A phenylalanine in a loop of the target, a bacterial JAB domain-containing protein, offers a binder a broad, greasy ring to lean on. Elsewhere in the site, helices present tyrosine, leucine and charged side chains. The binder is a 94-residue helical minibinder. Every structure and every effect on binding described here comes from computation, with nothing measured.

Target sequence: MSDTVTYMEQPEVREALYAHAASWFPKECCALIVAGASGGRAVLADNLQDKYHQLDPEMYPRTAEQAYLLDPRLLAQAESDGERIVAIVHSHCRVGAYFSDKDQEDARSPFDDGPLYPGVDYVVLDAQEEAVLGHKVFAWSEEEKRYLER

Starting binder: NELAAMEKAPDSFAKIIRAAMKNPELSPKAKRKLRHEYSLFMKLLPKADDDDDDDDDDAEDAVEEAFEMLKIFLKRLLKHFRRRRRRRRRRRRR

Predicted starting complex, target first:
Amino acid sequence: MSDTVTYMEQPEVREALYAHAASWFPKECCALIVAGASGGRAVLADNLQDKYHQLDPEMYPRTAEQAYLLDPRLLAQAESDGERIVAIVHSHCRVGAYFSDKDQEDARSPFDDGPLYPGVDYVVLDAQEEAVLGHKVFAWSEEEKRYLER
Amino acid sequence: NELAAMEKAPDSFAKIIRAAMKNPELSPKAKRKLRHEYSLFMKLLPKADDDDDDDDDDAEDAVEEAFEMLKIFLKRLLKHFRRRRRRRRRRRRR
């Protein structure tokens, strides 16, 4: 049973994430959902993609309109604080809330057929010109060895 | 443990990276990703004594971001090696 669907139903979490995606549009946003003693909360992040696109366009050929890069220090901080990382969140702009082949590959461990972040879901927000229209939750399937919509 | 040593001694990363490049069980894609992240991190490091850190806040952030990403990747790599080595040495009673 994944907590991610439940946390996304909490207005404080959903509204913060939707506002974050809208403020970044037409660039992708990213964020975390973490869980502590009092439940889930959103950790809003800057998308580092354009910074790294400028630093190394060969390795990072996409801009923030088509990709995201989460500050990995936020993952380390949550773990150091004893919080569980529930989900990694990003938005798609204009193209809908699906988990692309690139999203699947980026979420996979390079060392085996498993996930890079075991036990962590993904949330994709559907950001459009006028509003964020909704979201989808994706969880790792051990049977299929990939992320599937929840 | 190896994770704590990794965080405190960046020079030990070179040893881990070289061992990974020689490991035939790592895919070419994984090796390229490790090499690239390490190279990016090394390029971003300050060269020597640096007393202008207020002028280089964006550069220091990029170093720290690249370092954290490299650590995430290396932690997964080390977990992979630890699983392969197994815990056989704990069974000896002498």

The binder meets the target with its third and fourth helices. Each step makes substitutions in the best binder so far, called the reference, and is judged against it.

What happens with Glu65 to Leu, Phe73 to Gln and Arg83 to Glu? In helix 4, Glu65 forms salt bridges with the target's Lys51 and Arg73 and hydrogen-bonds to its Tyr52. Phe73 rests on target Pro110, and Arg83 grazes target Asp112.

Result: The calculation strongly disfavors the trio and finds no reliable binding mode. Lost charge pairing, lost nonpolar packing and an acid beside Asp112 could each contribute.

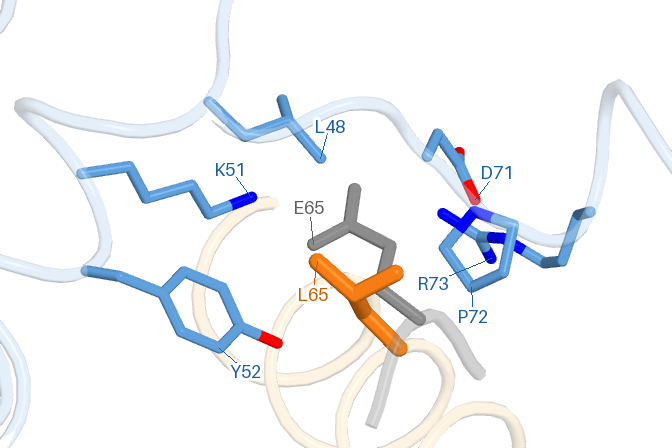
Glu65 to Leu near target Lys51, Tyr52 and Arg73, with the old side chain gray, the new one orange and target residues blue. Here and below, any dashes link polar atoms that lie close in one sampled model; the description keeps to bonds found in a majority of the models.

Can the binder take Glu65 to Asp, Glu68 to Asp and Arg76 to Tyr? Glu68 lies against the target's Pro72 and Arg73, and Arg76 against its Phe111 and Pro118.

Result: This is expected to hurt badly, and the placement becomes uncertain. Aspartate keeps the charge but may lack the reach, though the tyrosine could also be responsible.

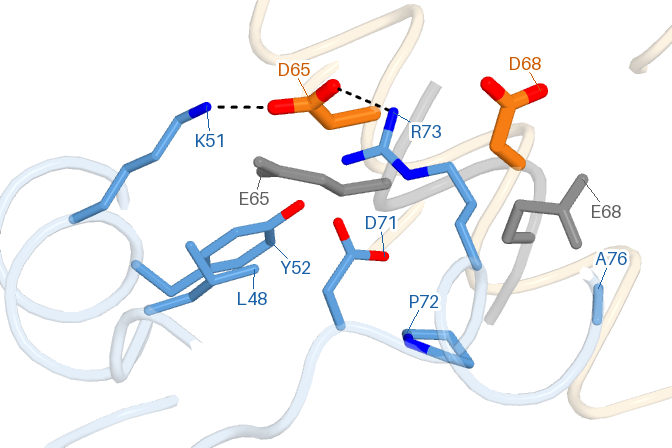
Glu65 to Asp and Glu68 to Asp near target Lys51, Pro72 and Arg73.

What about Leu26 to Tyr? This binder loop residue only brushes the target's Phe111.

Result: It is strongly disfavored, with no dependable complex predicted. So light a contact does not explain the loss; the ring may disturb the binder's own loop.

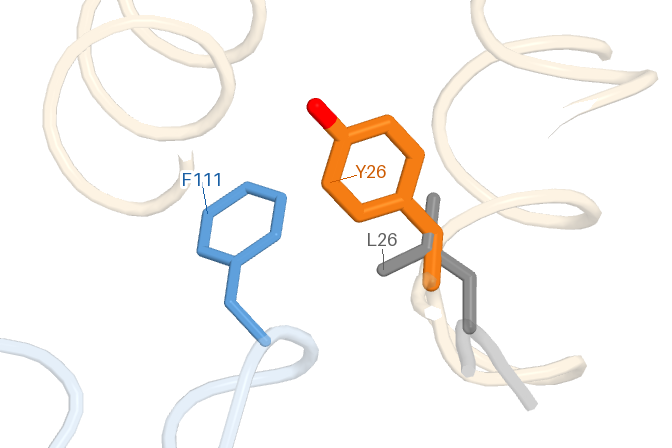
Leu26 to Tyr beside target Phe111.

How do Leu26 to Glu, Ala30 to Leu and Leu77 to Asn fare? Leu26 grazes the target's Phe111, Ala30 in helix 3 grazes its Pro110, and Leu77 in helix 4 packs against Phe111.

Result: Together they are expected to hurt greatly, leaving the pose in doubt. Polar groups may suit the ring poorly, or the new leucine may crowd the loop.

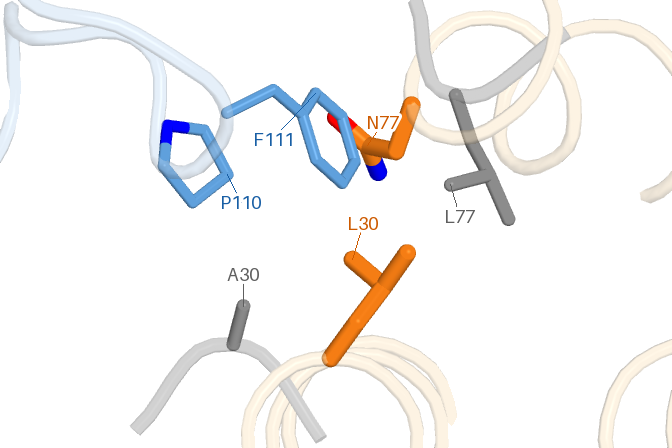
Ala30 to Leu and Leu77 to Asn by target Pro110 and Phe111, overlaid on the earlier design's pose.

What does Ile72 to Asn do? Ile72, in helix 4, sits against the target's Tyr117.

Result: The calculation disfavors it heavily and cannot place the binder with confidence. Asparagine is similar in size but polar, so this spot probably needs a hydrophobic side chain.

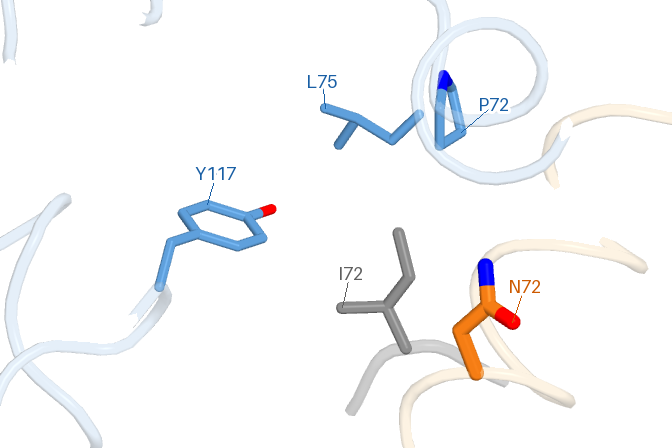
Ile72 to Asn near target Tyr117, overlaid on the earlier design's pose.

Suppose the step is Lys29 to Asn, Ala62 to Pro and Leu77 to Phe? Lys29 pairs with the target's Glu105, the backbone of Ala62 hydrogen-bonds to its Tyr52, and Leu77 touches its Phe111.

Result: A large loss is expected, with no trustworthy pose. Asparagine cannot form the salt bridge, proline tends to distort helices and phenylalanine adds bulk, but their effects cannot be separated.

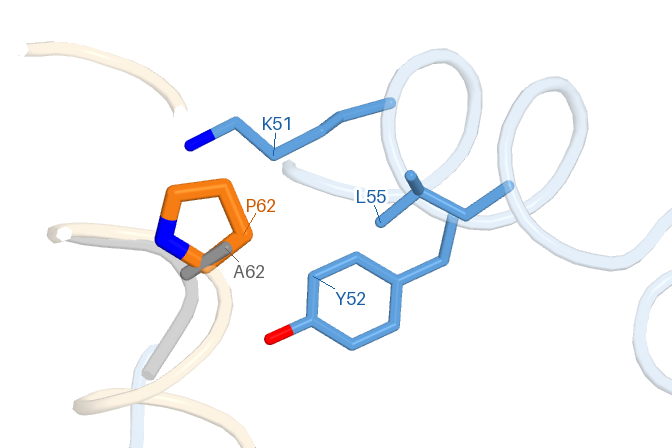
Ala62 to Pro near target Lys51, Tyr52 and Leu55.

Where do Glu37 to Leu, Glu64 to Phe and Leu77 to Ile lead? Glu37 scarcely reaches the target's Tyr60, Glu64 forms a salt bridge with its Arg73, and Leu77 leans on its Phe111.

Result: The set is disfavored. Ile77 still meets Phe111, but Leu37 and Phe64 find no lasting partner. Despite new contacts around target Pro110 and Met59, binder Asp61 also loses its bridge to Arg73, and Ile72 leaves target Tyr117. Weaker pairing with the arginine is a plausible cause.

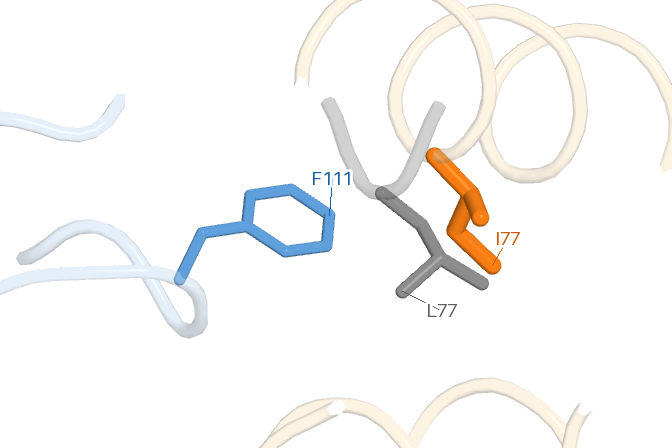
Leu77 to Ile beside target Phe111.

What follows from Glu68 to Arg? The glutamate lies on the target's Pro72 and Arg73.

Result: It is expected to hurt severely, and no convincing complex emerges. The reversal puts a positive charge beside Arg73, which probably repels it.

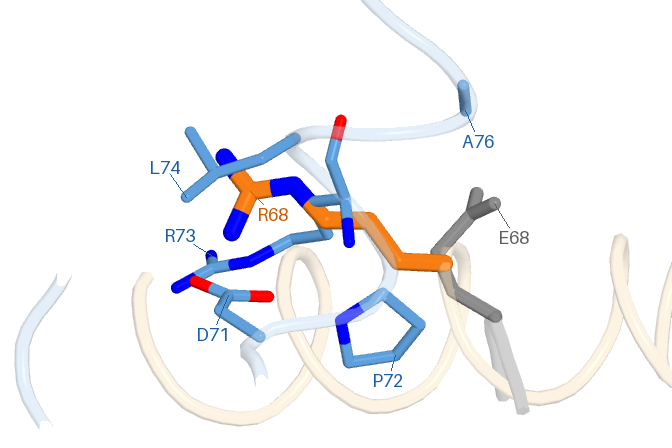
Glu68 to Arg near target Pro72 and Arg73, overlaid on the earlier design's pose.

And Arg76 to Ala? The long helix 4 side chain lies across the target's Phe111 and Pro118.

Result: This is favored by the calculation and becomes the reference. Ala76 keeps the Phe111 contact while giving up Pro118, and binder His80 gains a hydrogen bond to the Phe111 backbone. A small helix-friendly residue may let the loop settle more comfortably than a bulky charged one does.

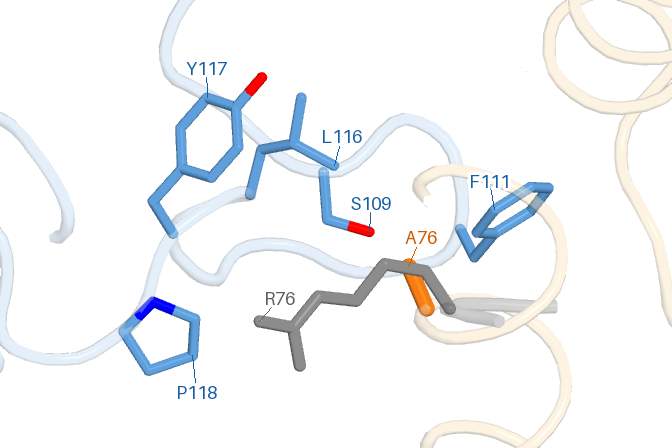
Arg76 to Ala near target Phe111 and Pro118.

What comes of Glu68 to Met, Lys75 to Tyr and Ala76 to Ile? Glu68 adjoins the target's Pro72 and Arg73, Lys75 has no regular partner, and Ala76 touches target Phe111.

Result: The calculation strongly disfavors them, and the binding mode is unresolved. Removing the acid or enlarging position 76 would fit earlier steps, although neither is isolated here.

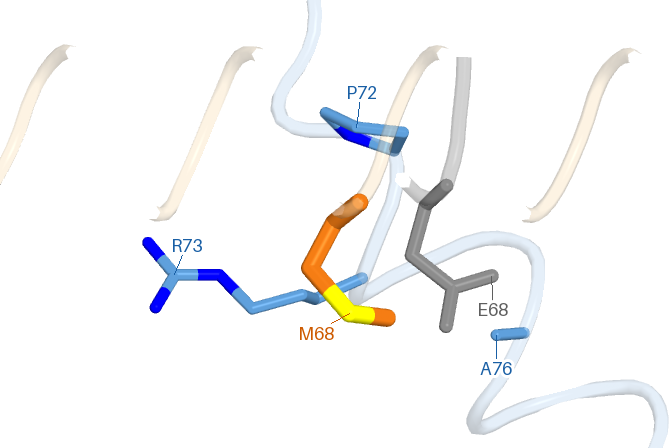
Glu68 to Met near target Pro72, Arg73 and Ala76.

Is there a case for Leu26 to Trp, His36 to Trp and Glu65 to Asp? Leu26 skims the target's Phe111, His36 in helix 3 rests on its Met59, and Glu65 bridges its Lys51 and Arg73.

Result: They are expected to hurt considerably, with no reliable pose. A ring at 26 and a shorter acid at 65 have both appeared in poor variants, but Trp36 may share the blame.

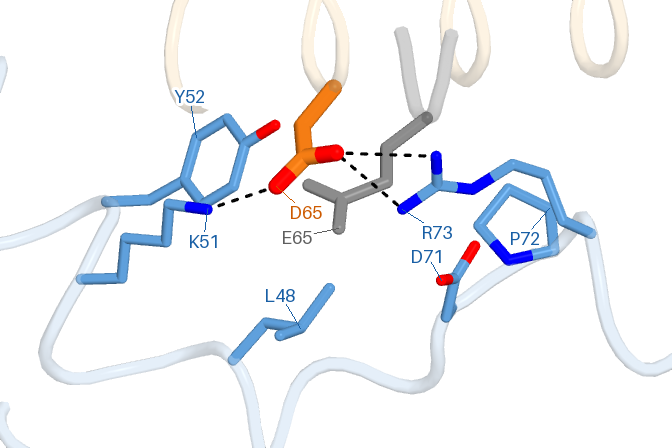
Glu65 to Asp near target Lys51, Tyr52 and Arg73.

How does the calculation treat Leu34 to Ala, Leu40 to Met and Lys79 to Asn? In helix 3, Leu34 meets the target's Phe111, and Leu40 its Tyr52 and Tyr60. Lys79 in helix 4 just reaches target Pro118.

Result: The combination is disfavored. Ala34 still touches Phe111, Met40 trades Tyr60 for target Leu55, and Asn79 makes no lasting contact. Binder Lys43 gains a hydrogen bond to the Leu55 backbone, perhaps too little to offset thinner packing.

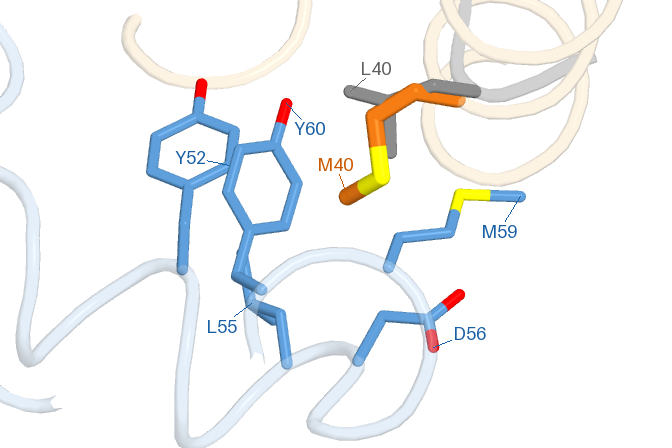
Leu40 to Met among target Tyr52, Leu55 and Tyr60.

What changes with Ala62 to Thr? The alanine's backbone hydrogen-bonds to the target's Tyr52.

Result: The calculation is essentially indifferent, so alanine stays. Thr62 instead touches and hydrogen-bonds to target Lys51, apparently an even exchange.

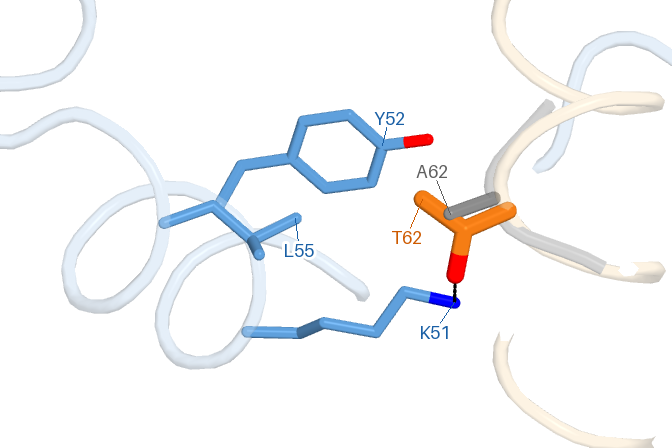
Ala62 to Thr near target Lys51 and Tyr52.

What of Leu44 to Thr? This helix 3 leucine makes only glancing contact with the target's Leu55.

Result: It is strongly disfavored, and the binder's position becomes doubtful. The contact alone hardly explains this; a smaller, polar, branched residue may weaken the binder's helix or core.

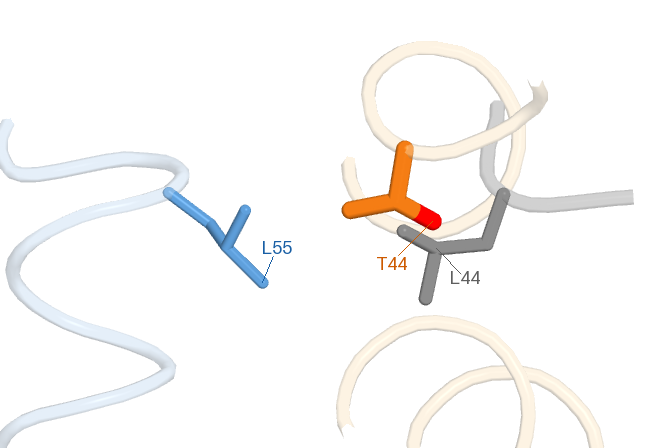
Leu44 to Thr beside target Leu55.

How about His80 to Phe? The histidine, in helix 4, lies on the target's Phe111 and hydrogen-bonds to its backbone.

Result: It is expected neither to help nor to hurt appreciably, and histidine remains. Phe80 keeps the packing without the hydrogen bond, while binder Lys43 gains one to the backbone of target Leu55. Either ring seems adequate.

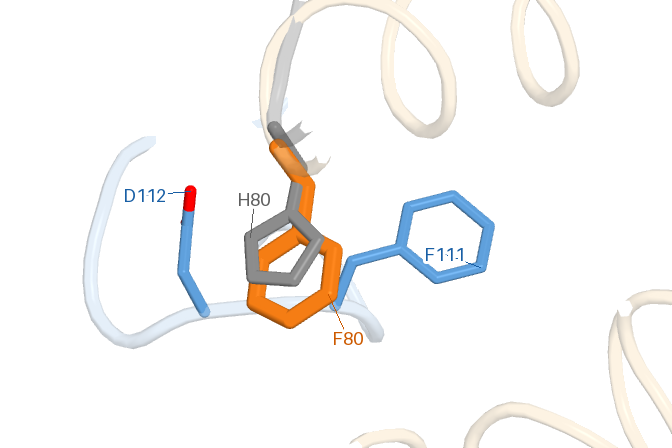
His80 to Phe near target Phe111 and Asp112.

What is the effect of Leu34 to Phe? The leucine packs against the target's Phe111.

Result: This is expected to hurt. Phe34 holds that contact and others appear, including a salt bridge from binder Lys75 to target Glu79, but binder Ile72 loses target Leu116. The larger ring may shift the helices out of their better fit.

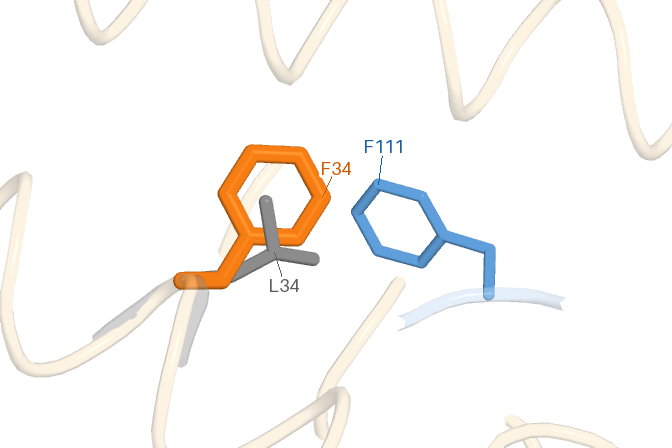
Leu34 to Phe beside target Phe111.

Where do Pro46 to Lys, Lys79 to Arg and Arg88 to Asn leave the design? Pro46 in helix 3 and Arg88 in helix 4 have no regular target partner, and Lys79 grazes the target's Pro118.

Result: The calculation favors the set, and all three enter the reference. Arg79 lies against Pro118 and hydrogen-bonds to the backbone of target Leu116, as its broad guanidinium group is well suited to do. Lys46 and Asn88 make no steady contact, but removing a proline may stabilize helix 3, so the credit cannot be assigned.

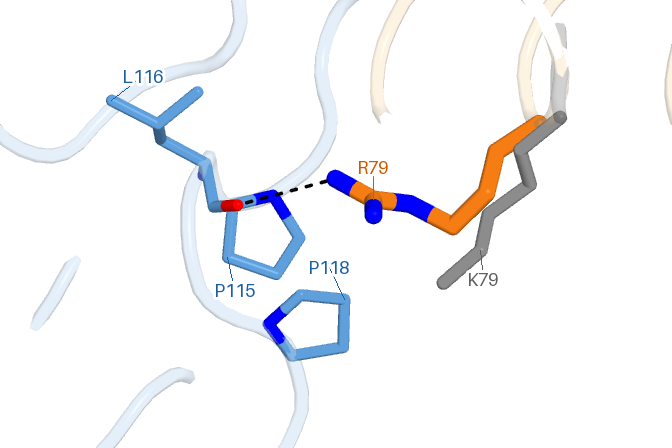
Lys79 to Arg near target Leu116 and Pro118.

What does Ala30 to Val bring? In the reference, this helix 3 alanine rests on the target's Phe111.

Result: It is expected to hurt greatly, and alanine is retained. Val30 still touches Phe111, so the contacts offer no explanation. Tight space is a possibility, consistent with the poor variant containing Leu30.

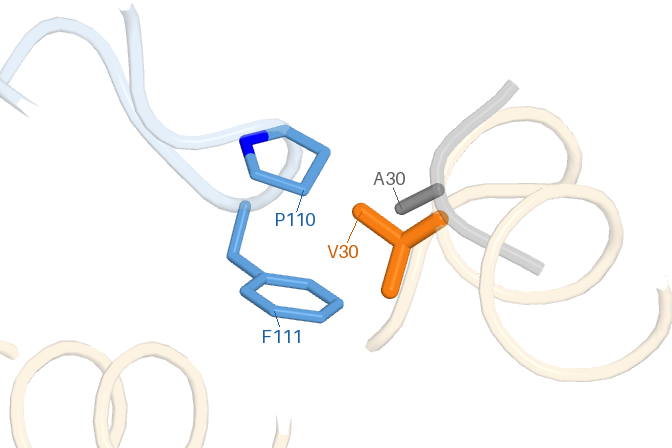
Ala30 to Val near target Pro110 and Phe111.

The best design overall carries Pro46 to Lys, Arg76 to Ala, Lys79 to Arg and Arg88 to Asn. The calculation favors it far above the start and models its interface confidently.

Final binder: NELAAMEKAPDSFAKIIRAAMKNPELSPKAKRKLRHEYSLFMKLLKKADDDDDDDDDDAEDAVEEAFEMLKIFLKALLRHFRRRRRRNRRRRRR

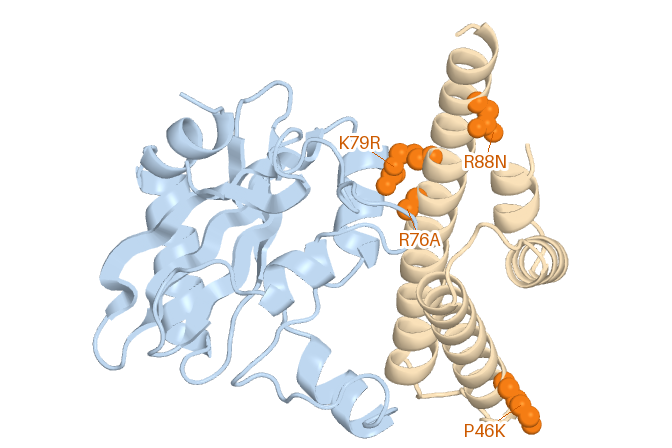
The final complex, with the target pale blue, the binder pale orange and side chains that differ from the start as orange spheres.

The predictions favor a snug, mostly nonpolar cradle for the target's Phe111: alanines at binder positions 30 and 76, Leu34, Phe73, Leu77 and a ring at 80. Hydrophobic Ile72 covers target Leu116 and Tyr117, and Arg79 reaches the backbone nearby. Binder Leu40 and Leu44 meet the patch formed by target Tyr52, Leu55 and Tyr60.

Around the target's Lys51 and Arg73, they favor acids: binder Asp61, Glu64, Glu65 and Glu68, although only position 68 is tested alone. Binder Lys29 and Arg83 pair with target Glu105 and Asp112. The predictions argue against a positive charge at 68, small polar residues at 44 or 72, and extra bulk at 26, 30, 34 or 76, even where the original contact looks slight.